# Substitutions in a nanobody designed against a methyltransferase DNA-binding domain protein

The target was a methylated-DNA-[protein]-cysteine S-methyltransferase DNA binding domain-containing protein from Gammaproteobacteria.

Target sequence: MALIQTFNRKDVGKLNKRERIWQAVSRIPRGKVATYGQVARLAGLPGYARYVGYTMKMLPSGSKMPWFRVVNSQGQLSFPKHSEQYRAQQEKLEAEGVVFSEGKFCLQAYQWVID

Starting nanobody, numbered sequentially rather than by an antibody scheme: EVQLVESGGGLVQPGGSLRLSCAASGRTFGIFFEAWYRQAPGKGRELVAGIDSDGDTAYADSVKGRFTISRDNAKNTLYLQMNSLRPEDTAVYYCVALEKDPSDPEGDVGGYFDYWGQGTLVTVSS

Modelled complex:
Amino acid sequence: MALIQTFNRKDVGKLNKRERIWQAVSRIPRGKVATYGQVARLAGLPGYARYVGYTMKMLPSGSKMPWFRVVNSQGQLSFPKHSEQYRAQQEKLEAEGVVFSEGKFCLQAYQWVID
Amino acid sequence: EVQLVESGGGLVQPGGSLRLSCAASGRTFGIFFEAWYRQAPGKGRELVAGIDSDGDTAYADSVKGRFTISRDNAKNTLYLQMNSLRPEDTAVYYCVALEKDPSDPEGDVGGYFDYWGQGTLVTVSS
């Protein structure tokens, strides 16, 4: 007779840091952007802005997370300028109406205002 | 101010196991996230596994189920247990660490990790 195994579960009702960041990013509206620091603060993780960048690189396979809406505070993308990731992010933002000029866009025009 | 030193690399046959260690020294109090990267010959660096200060772990799909990241806080040492090794796991493995940076609240300074070790070579070959 096979025994039924009880699977261990994470603490119910608590999200880890990565999950909190994902949840915050998922709230960014189409056509808007948020800075890494803004996402960190929204996730309750002030001082974790660089970790936000890391978590955008570690999305689960098949994720529909709008990672491309997260940008730096200078109105620029953080990937190397000739990388595939840079091109993909710029194209996705342009498809949502963000206008780039010489590798920059006006953060004030597109930054998500919360509350 | 933080130094990371990897050890435990070597030559191993396919199907074998190795355990990598990364000893941290210096001002480690602010470190909240540690990880292993690897770089195969002629390829870019690839994130293998990460662990945060709450013990939350994440793995690349290519190593999930075979590799285990862990940390011994008393020894200030990060580990990577690598089981069921394959030739494609051949790479230089790097220990990396990230600390919280209150002076850069927007994260505009480049790089995702503040500290990198020198690397330890793992070769999986018959």

Every structure and outcome described here was computed, not measured.

## Aspartate in place of Gly107

The first mutant carried aspartate in place of Gly107, a CDR3 residue that grazed target Ala49 and Arg50. Predicted binding was essentially unchanged, and the starting design was retained. Asp107 lightly touched target Asn72, Ser73 and Gln74. Binder Glu106 and Asp108 lost their contacts with target Ser73, while Asp108 settled against target Arg50, possibly an even trade.

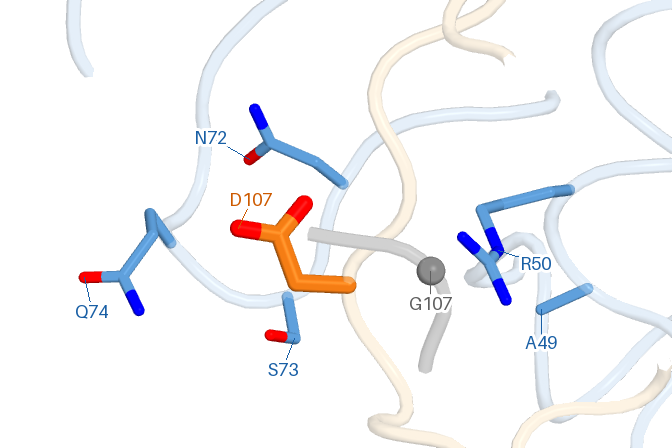
Aspartate (orange) in place of Gly107 (gray), with target Ala49, Arg50, Asn72, Ser73 and Gln74 (blue). Here and below, any dashes link polar atoms that lie close in one sampled model; some don't hold up in repeat predictions, and the text doesn't count them.

## Tyrosine in place of Gly107 and proline in place of Asp114

Tyrosine in place of Gly107 was combined with proline in place of Asp114, a CDR3 residue salt-bridged to target Arg50. The pair was predicted to weaken binding and was dropped. The complex could not be modelled reliably, so contacts offered no explanation. Removing the salt bridge may have contributed, but neither substitution was tested alone.

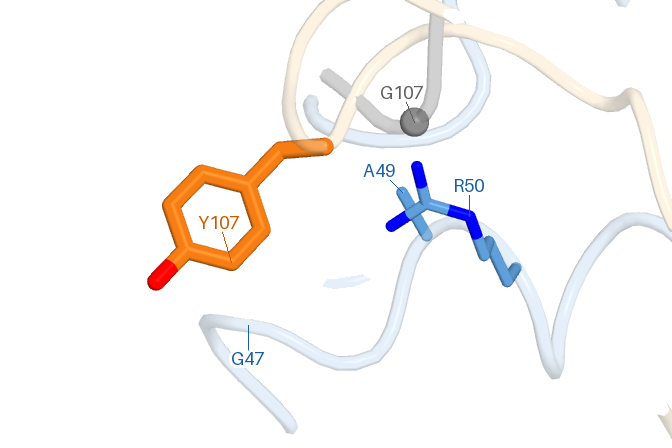
Tyrosine in place of Gly107, with target Gly47, Ala49 and Arg50.

## Histidine in place of Asp108

Histidine was put in place of Asp108 in CDR3, which hydrogen-bonded to the backbone and side chain of target Ser73. A large predicted loss followed, and aspartate stayed. The mutant's placement on the target was uncertain, but this target loop may prefer a small, negatively charged hydrogen-bond acceptor.

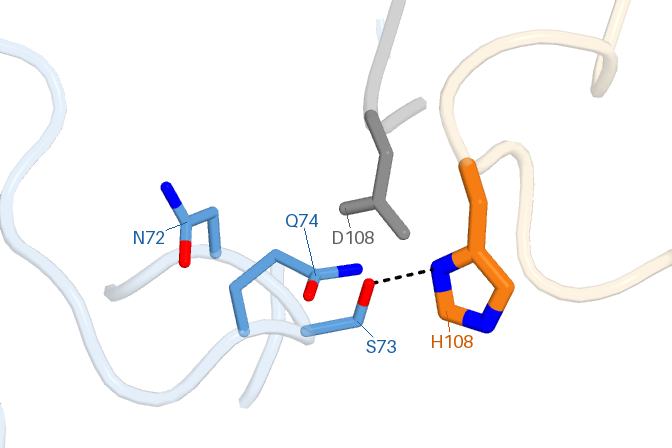
Histidine in place of Asp108, with target Asn72, Ser73 and Gln74.

## Isoleucine in place of Phe32 and leucine in place of Val109

This mutant had isoleucine in place of Phe32 in CDR1, which lay against target Tyr48 and Tyr51, and leucine in place of Val109 in CDR3, which brushed target Arg50. Together they were predicted to strengthen binding, and the mutant became the best design so far.

Ile32 kept only the Tyr48 contact, and Leu109 had no persistent partner. Binder Asp52 now rested against target Tyr51, and the backbone of binder Gly111 hydrogen-bonded to target Arg50. A smaller side chain at position 32 may have let neighbours settle closer, although the credit could not be assigned to either substitution.

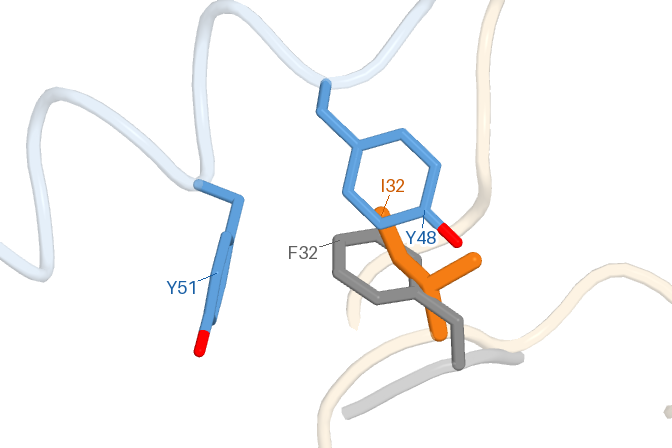
Isoleucine in place of Phe32, with target Tyr48 and Tyr51.

## Tyrosine in place of Lys100

Tyrosine was tried in place of Lys100, a CDR3 residue lying along target Gly47 and Tyr48. It was predicted to be harmless but no help, and was not kept. Tyr100 covered the same residues, suggesting that this contact needed no positive charge. Hydrogen bonds from binder Asp54 and Asp101 to the backbones of target Lys17 and Gly47, respectively, disappeared.

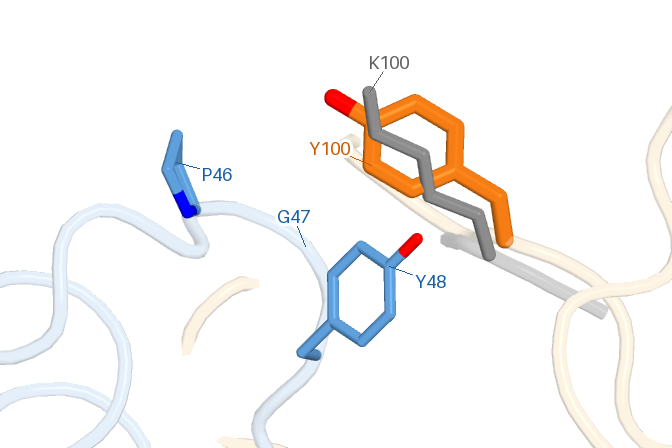
Tyrosine in place of Lys100, with target Pro46, Gly47 and Tyr48.

## Tyrosine in place of Asp101

In the best design so far, Asp101 of CDR3 shared a backbone-to-backbone hydrogen bond with target Gly47. Tyrosine in its place left predicted binding about level and was set aside. Tyr101 only skimmed Gly47, and binder Ser53 and Asp54 lost hydrogen bonds to target Lys17. Binder Glu106 now bonded to target Gly37 through its backbone, and binder Asp108 gained a hydrogen bond to target Gln74, perhaps offsetting the losses.

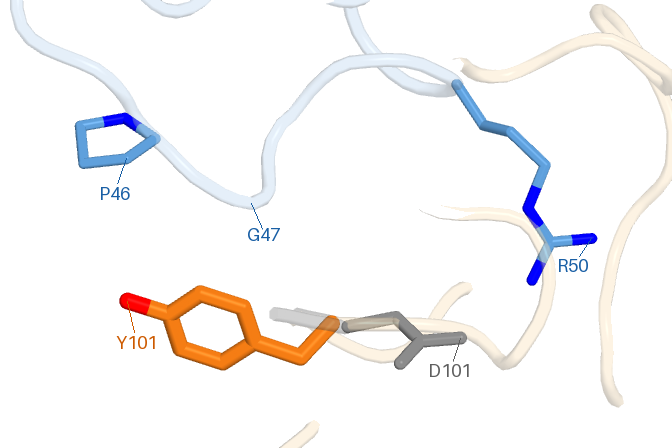
Tyrosine in place of Asp101, with target Pro46, Gly47 and Arg50.

## Glutamate in place of Tyr112

Glutamate was introduced in place of Tyr112 in CDR3, which by then made only marginal contact with target Arg50. The result was a predicted gain, and the substitution was carried forward. Glu112 formed a salt bridge with Lys57 on a target helix. An acidic side chain probably suited these basic surroundings better than a loosely engaged ring.

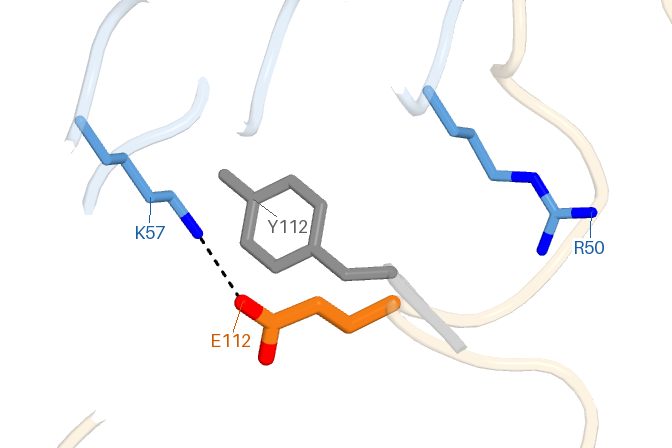
Glutamate in place of Tyr112, with target Arg50 and Lys57.

## Lysine in place of Asp108

Lysine in place of Asp108 reversed the charge of a CDR3 residue hydrogen-bonded to target Ser73. This was predicted to be harmful and was discarded. Lys108 merely grazed target Arg50. Binder Glu112 lost its salt bridge to target Lys57 and took over the backbone hydrogen bond to Arg50 from binder Gly111. Together with the histidine mutant, this suggested that aspartate helped hold CDR3 in position.

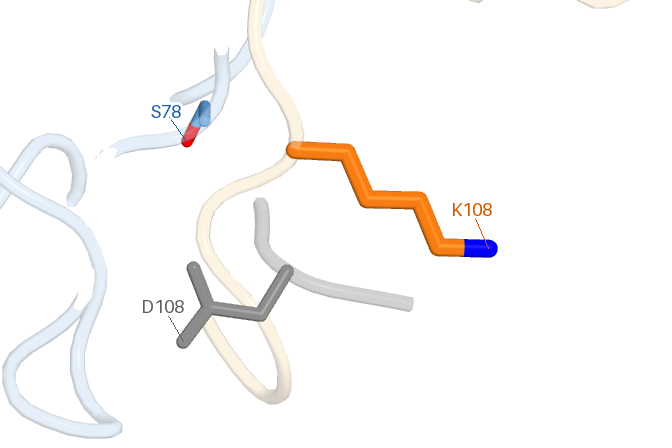
Lysine in place of Asp108, with the earlier binder overlaid on the new pose and target Ser78 drawn.

## Methionine in place of Asp52

Asp52 in CDR2 both leaned on and hydrogen-bonded to target Tyr51. Methionine in its place brought a predicted loss, so aspartate remained. Met52 touched target Lys17, Tyr48 and Tyr51, and binder Asp56 gained packing against target Arg18. The wider contact apparently did not make up for the missing hydrogen bond or negative charge.

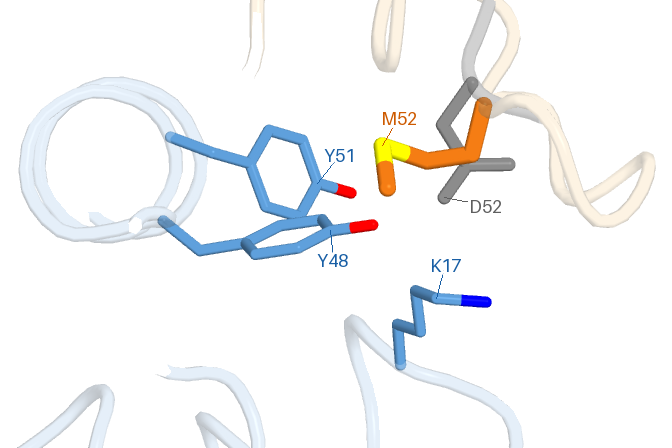
Methionine in place of Asp52, with target Lys17, Tyr48 and Tyr51.

## Leucine in place of Phe33

Leucine was put in place of Phe33 in CDR1, which sat against Tyr51 and Tyr54 on a target helix. The predicted gain was large, making this the best design so far. Leu33 held both tyrosines, and binder Ile32 now reached Tyr51 too. The smaller hydrophobic side chain probably let the adjacent CDR1 residues fit the helix together.

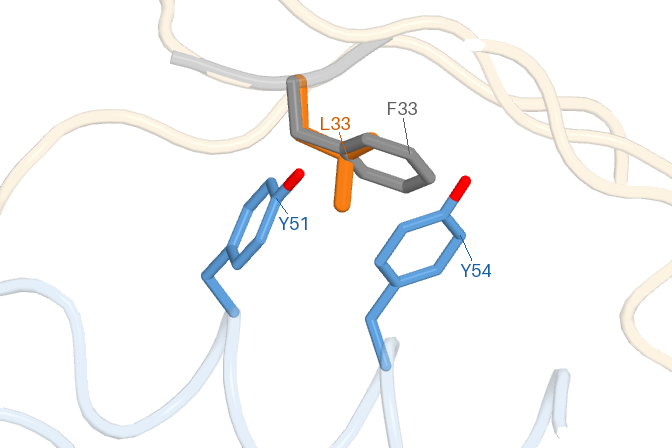
Leucine in place of Phe33, with target Tyr51 and Tyr54.

## Valine in place of Gly50

Valine in place of Gly50 added a side chain where CDR2 lightly touched target Tyr54 and Met58. It was predicted to weaken binding greatly and was rejected. Val50 pressed against Tyr54, but binder Ile32, Leu47 and Asp61 lost their respective contacts with target Tyr51, Met58 and Ser61. Meanwhile, binder Ser53 and Asp54 gained contacts around target Asn16 and Lys17. The added bulk may have tilted the nanobody away from the tyrosine-bearing helix.

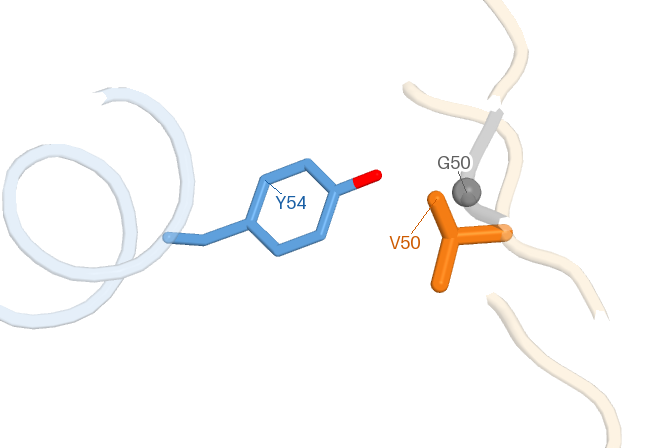
Valine in place of Gly50, with target Tyr54.

## Tyrosine in place of Lys100, alongside Leu33 and Glu112

Tyrosine was again tried in place of Lys100, which still lay on target Gly47 and Tyr48. The prediction showed no appreciable change, and lysine stayed. The ring preserved both contacts, which may explain the tolerance, although binder Ile32 parted from target Tyr51 and binder Asp101 lost its backbone bond to Gly47.

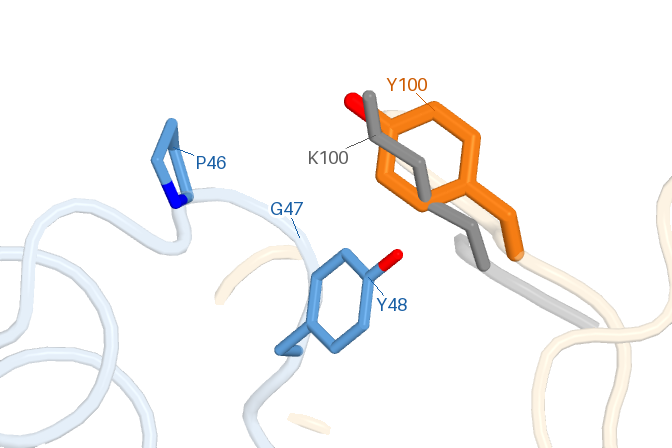
Tyrosine in place of Lys100, beside target Pro46, Gly47 and Tyr48.

## Glutamate in place of Thr57

Thr57 in CDR2 hydrogen-bonded through its backbone to target Arg18. Glutamate in its place was predicted to be neutral and was not adopted. Glu57 made the same bond and no salt bridge, so the side chain probably mattered little.

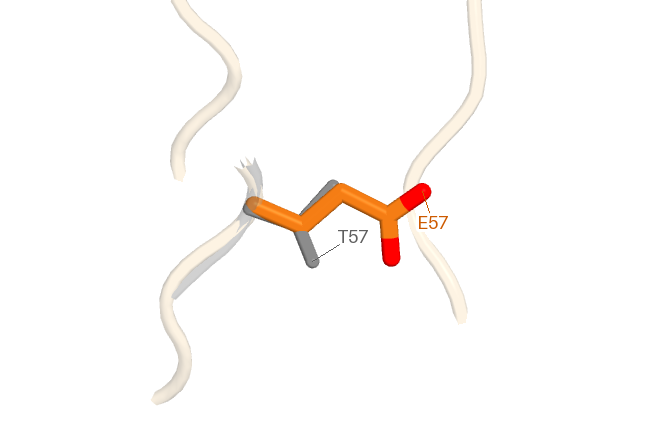
Glutamate in place of Thr57, with no target residue near enough to draw.

## Tryptophan in place of Lys100

Tryptophan in place of Lys100 brought a larger ring to the contact with target Gly47 and Tyr48. There was neither a clear predicted gain nor a loss, and the best design so far stood. Trp100 kept those contacts and hydrogen-bonded to the backbone of target Pro46. Binder Ile32 lost its contact with target Tyr51, possibly cancelling any benefit.

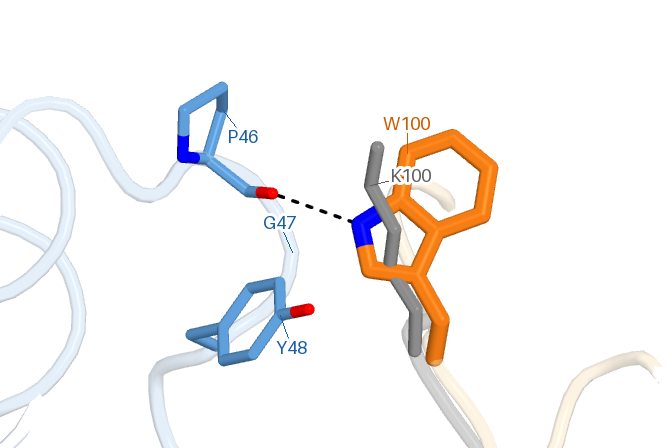
Tryptophan in place of Lys100, with target Pro46, Gly47 and Tyr48.

## Glycine in place of Leu98 and tyrosine in place of Phe113

This CDR3 mutant had glycine in place of Leu98, which nestled against target Arg50 and Tyr51, and tyrosine in place of Phe113, which brushed Arg50. The combination was predicted to be harmful and was not kept.

Gly98 only grazed Arg50, and Tyr113 skimmed target Tyr54. Binder Ile32 lost its contact with Tyr51, and binder Gly111 its bond to Arg50. The backbones of binder Pro105 and Glu106 bonded to target Arg41 and Gly37, respectively, the latter replacing a side-chain bond. Removing leucine plausibly left a gap, but its effect was not isolated.

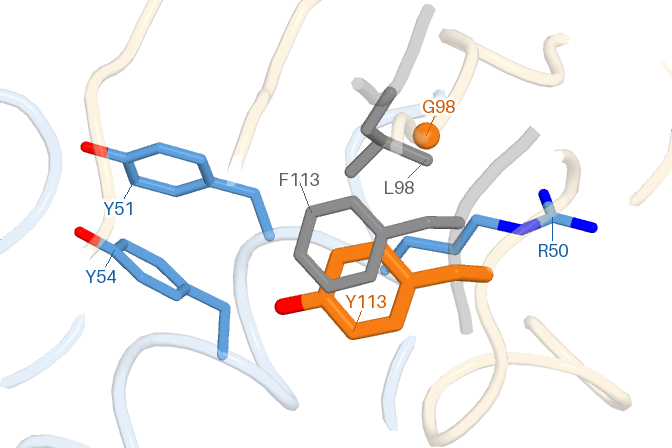
Glycine in place of Leu98 and tyrosine in place of Phe113, with target Arg50, Tyr51 and Tyr54.

## Methionine in place of Ile51

Methionine was tested in place of Ile51, a CDR2 residue in faint contact with target Tyr54. Predicted binding hardly moved, and isoleucine was retained. Met51 touched Tyr54 just as faintly, suggesting little direct role at the interface.

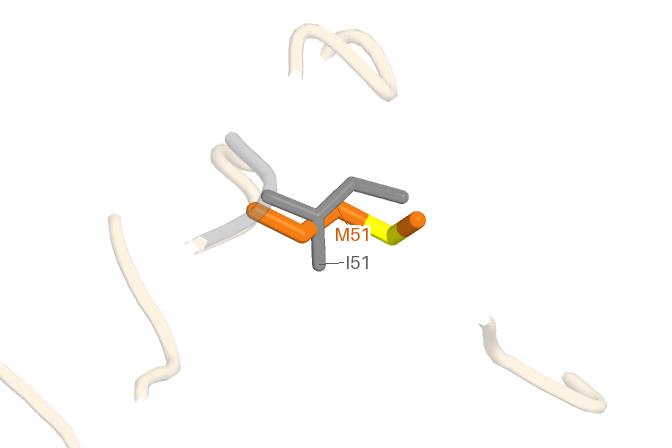
Methionine in place of Ile51, with no target residue close enough to show.

## The combined substitutions

The best design overall carried isoleucine in place of Phe32, leucine in place of Phe33, leucine in place of Val109 and glutamate in place of Tyr112. It showed a large predicted gain over the start, with a confidently modelled interface.

Final sequence: EVQLVESGGGLVQPGGSLRLSCAASGRTFGIILEAWYRQAPGKGRELVAGIDSDGDTAYADSVKGRFTISRDNAKNTLYLQMNSLRPEDTAVYYCVALEKDPSDPEGDLGGEFDYWGQGTLVTVSS

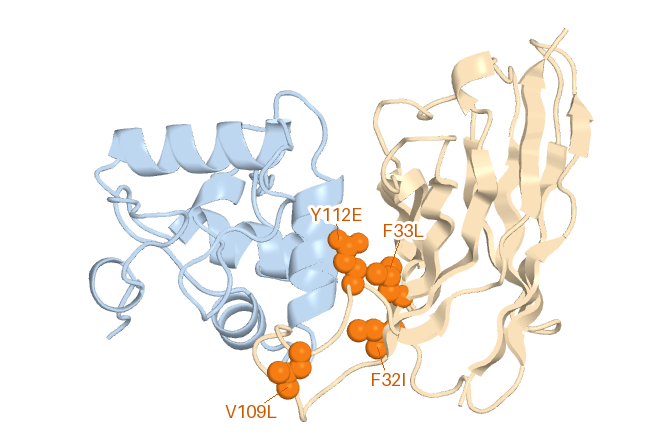
The final complex, with the target in pale blue, the binder in pale orange and the side chains that differ from the start as orange spheres.

## What the predictions favored

At the target helix bearing Arg50, Tyr51, Tyr54 and Met58, the predictions favored a close hydrophobic fit, supplied by binder Ile32, Leu33, Leu47, Ala58 and Leu98. Leucine was strongly preferred to phenylalanine at binder position 33, as was glycine to valine at 50. Isoleucine at 32 was supported only jointly with leucine at 109.

Around this core, acidic binder residues were favored: Asp52 for target Tyr51, Asp108 for target Ser73 and Glu112 for target Lys57. Binder Asp54, Asp56, Glu106 and Asp114 formed modelled salt bridges with target Lys17, Arg18, Arg41 and Arg50, respectively, though none was varied alone. Binder positions 51, 57, 100 and 101 tolerated the substitutions tried without benefit.

The predictions argued against adding bulk at binder position 50, giving up the aspartates at 52 or 108, and pairing Tyr107 with Pro114 or Gly98 with Tyr113.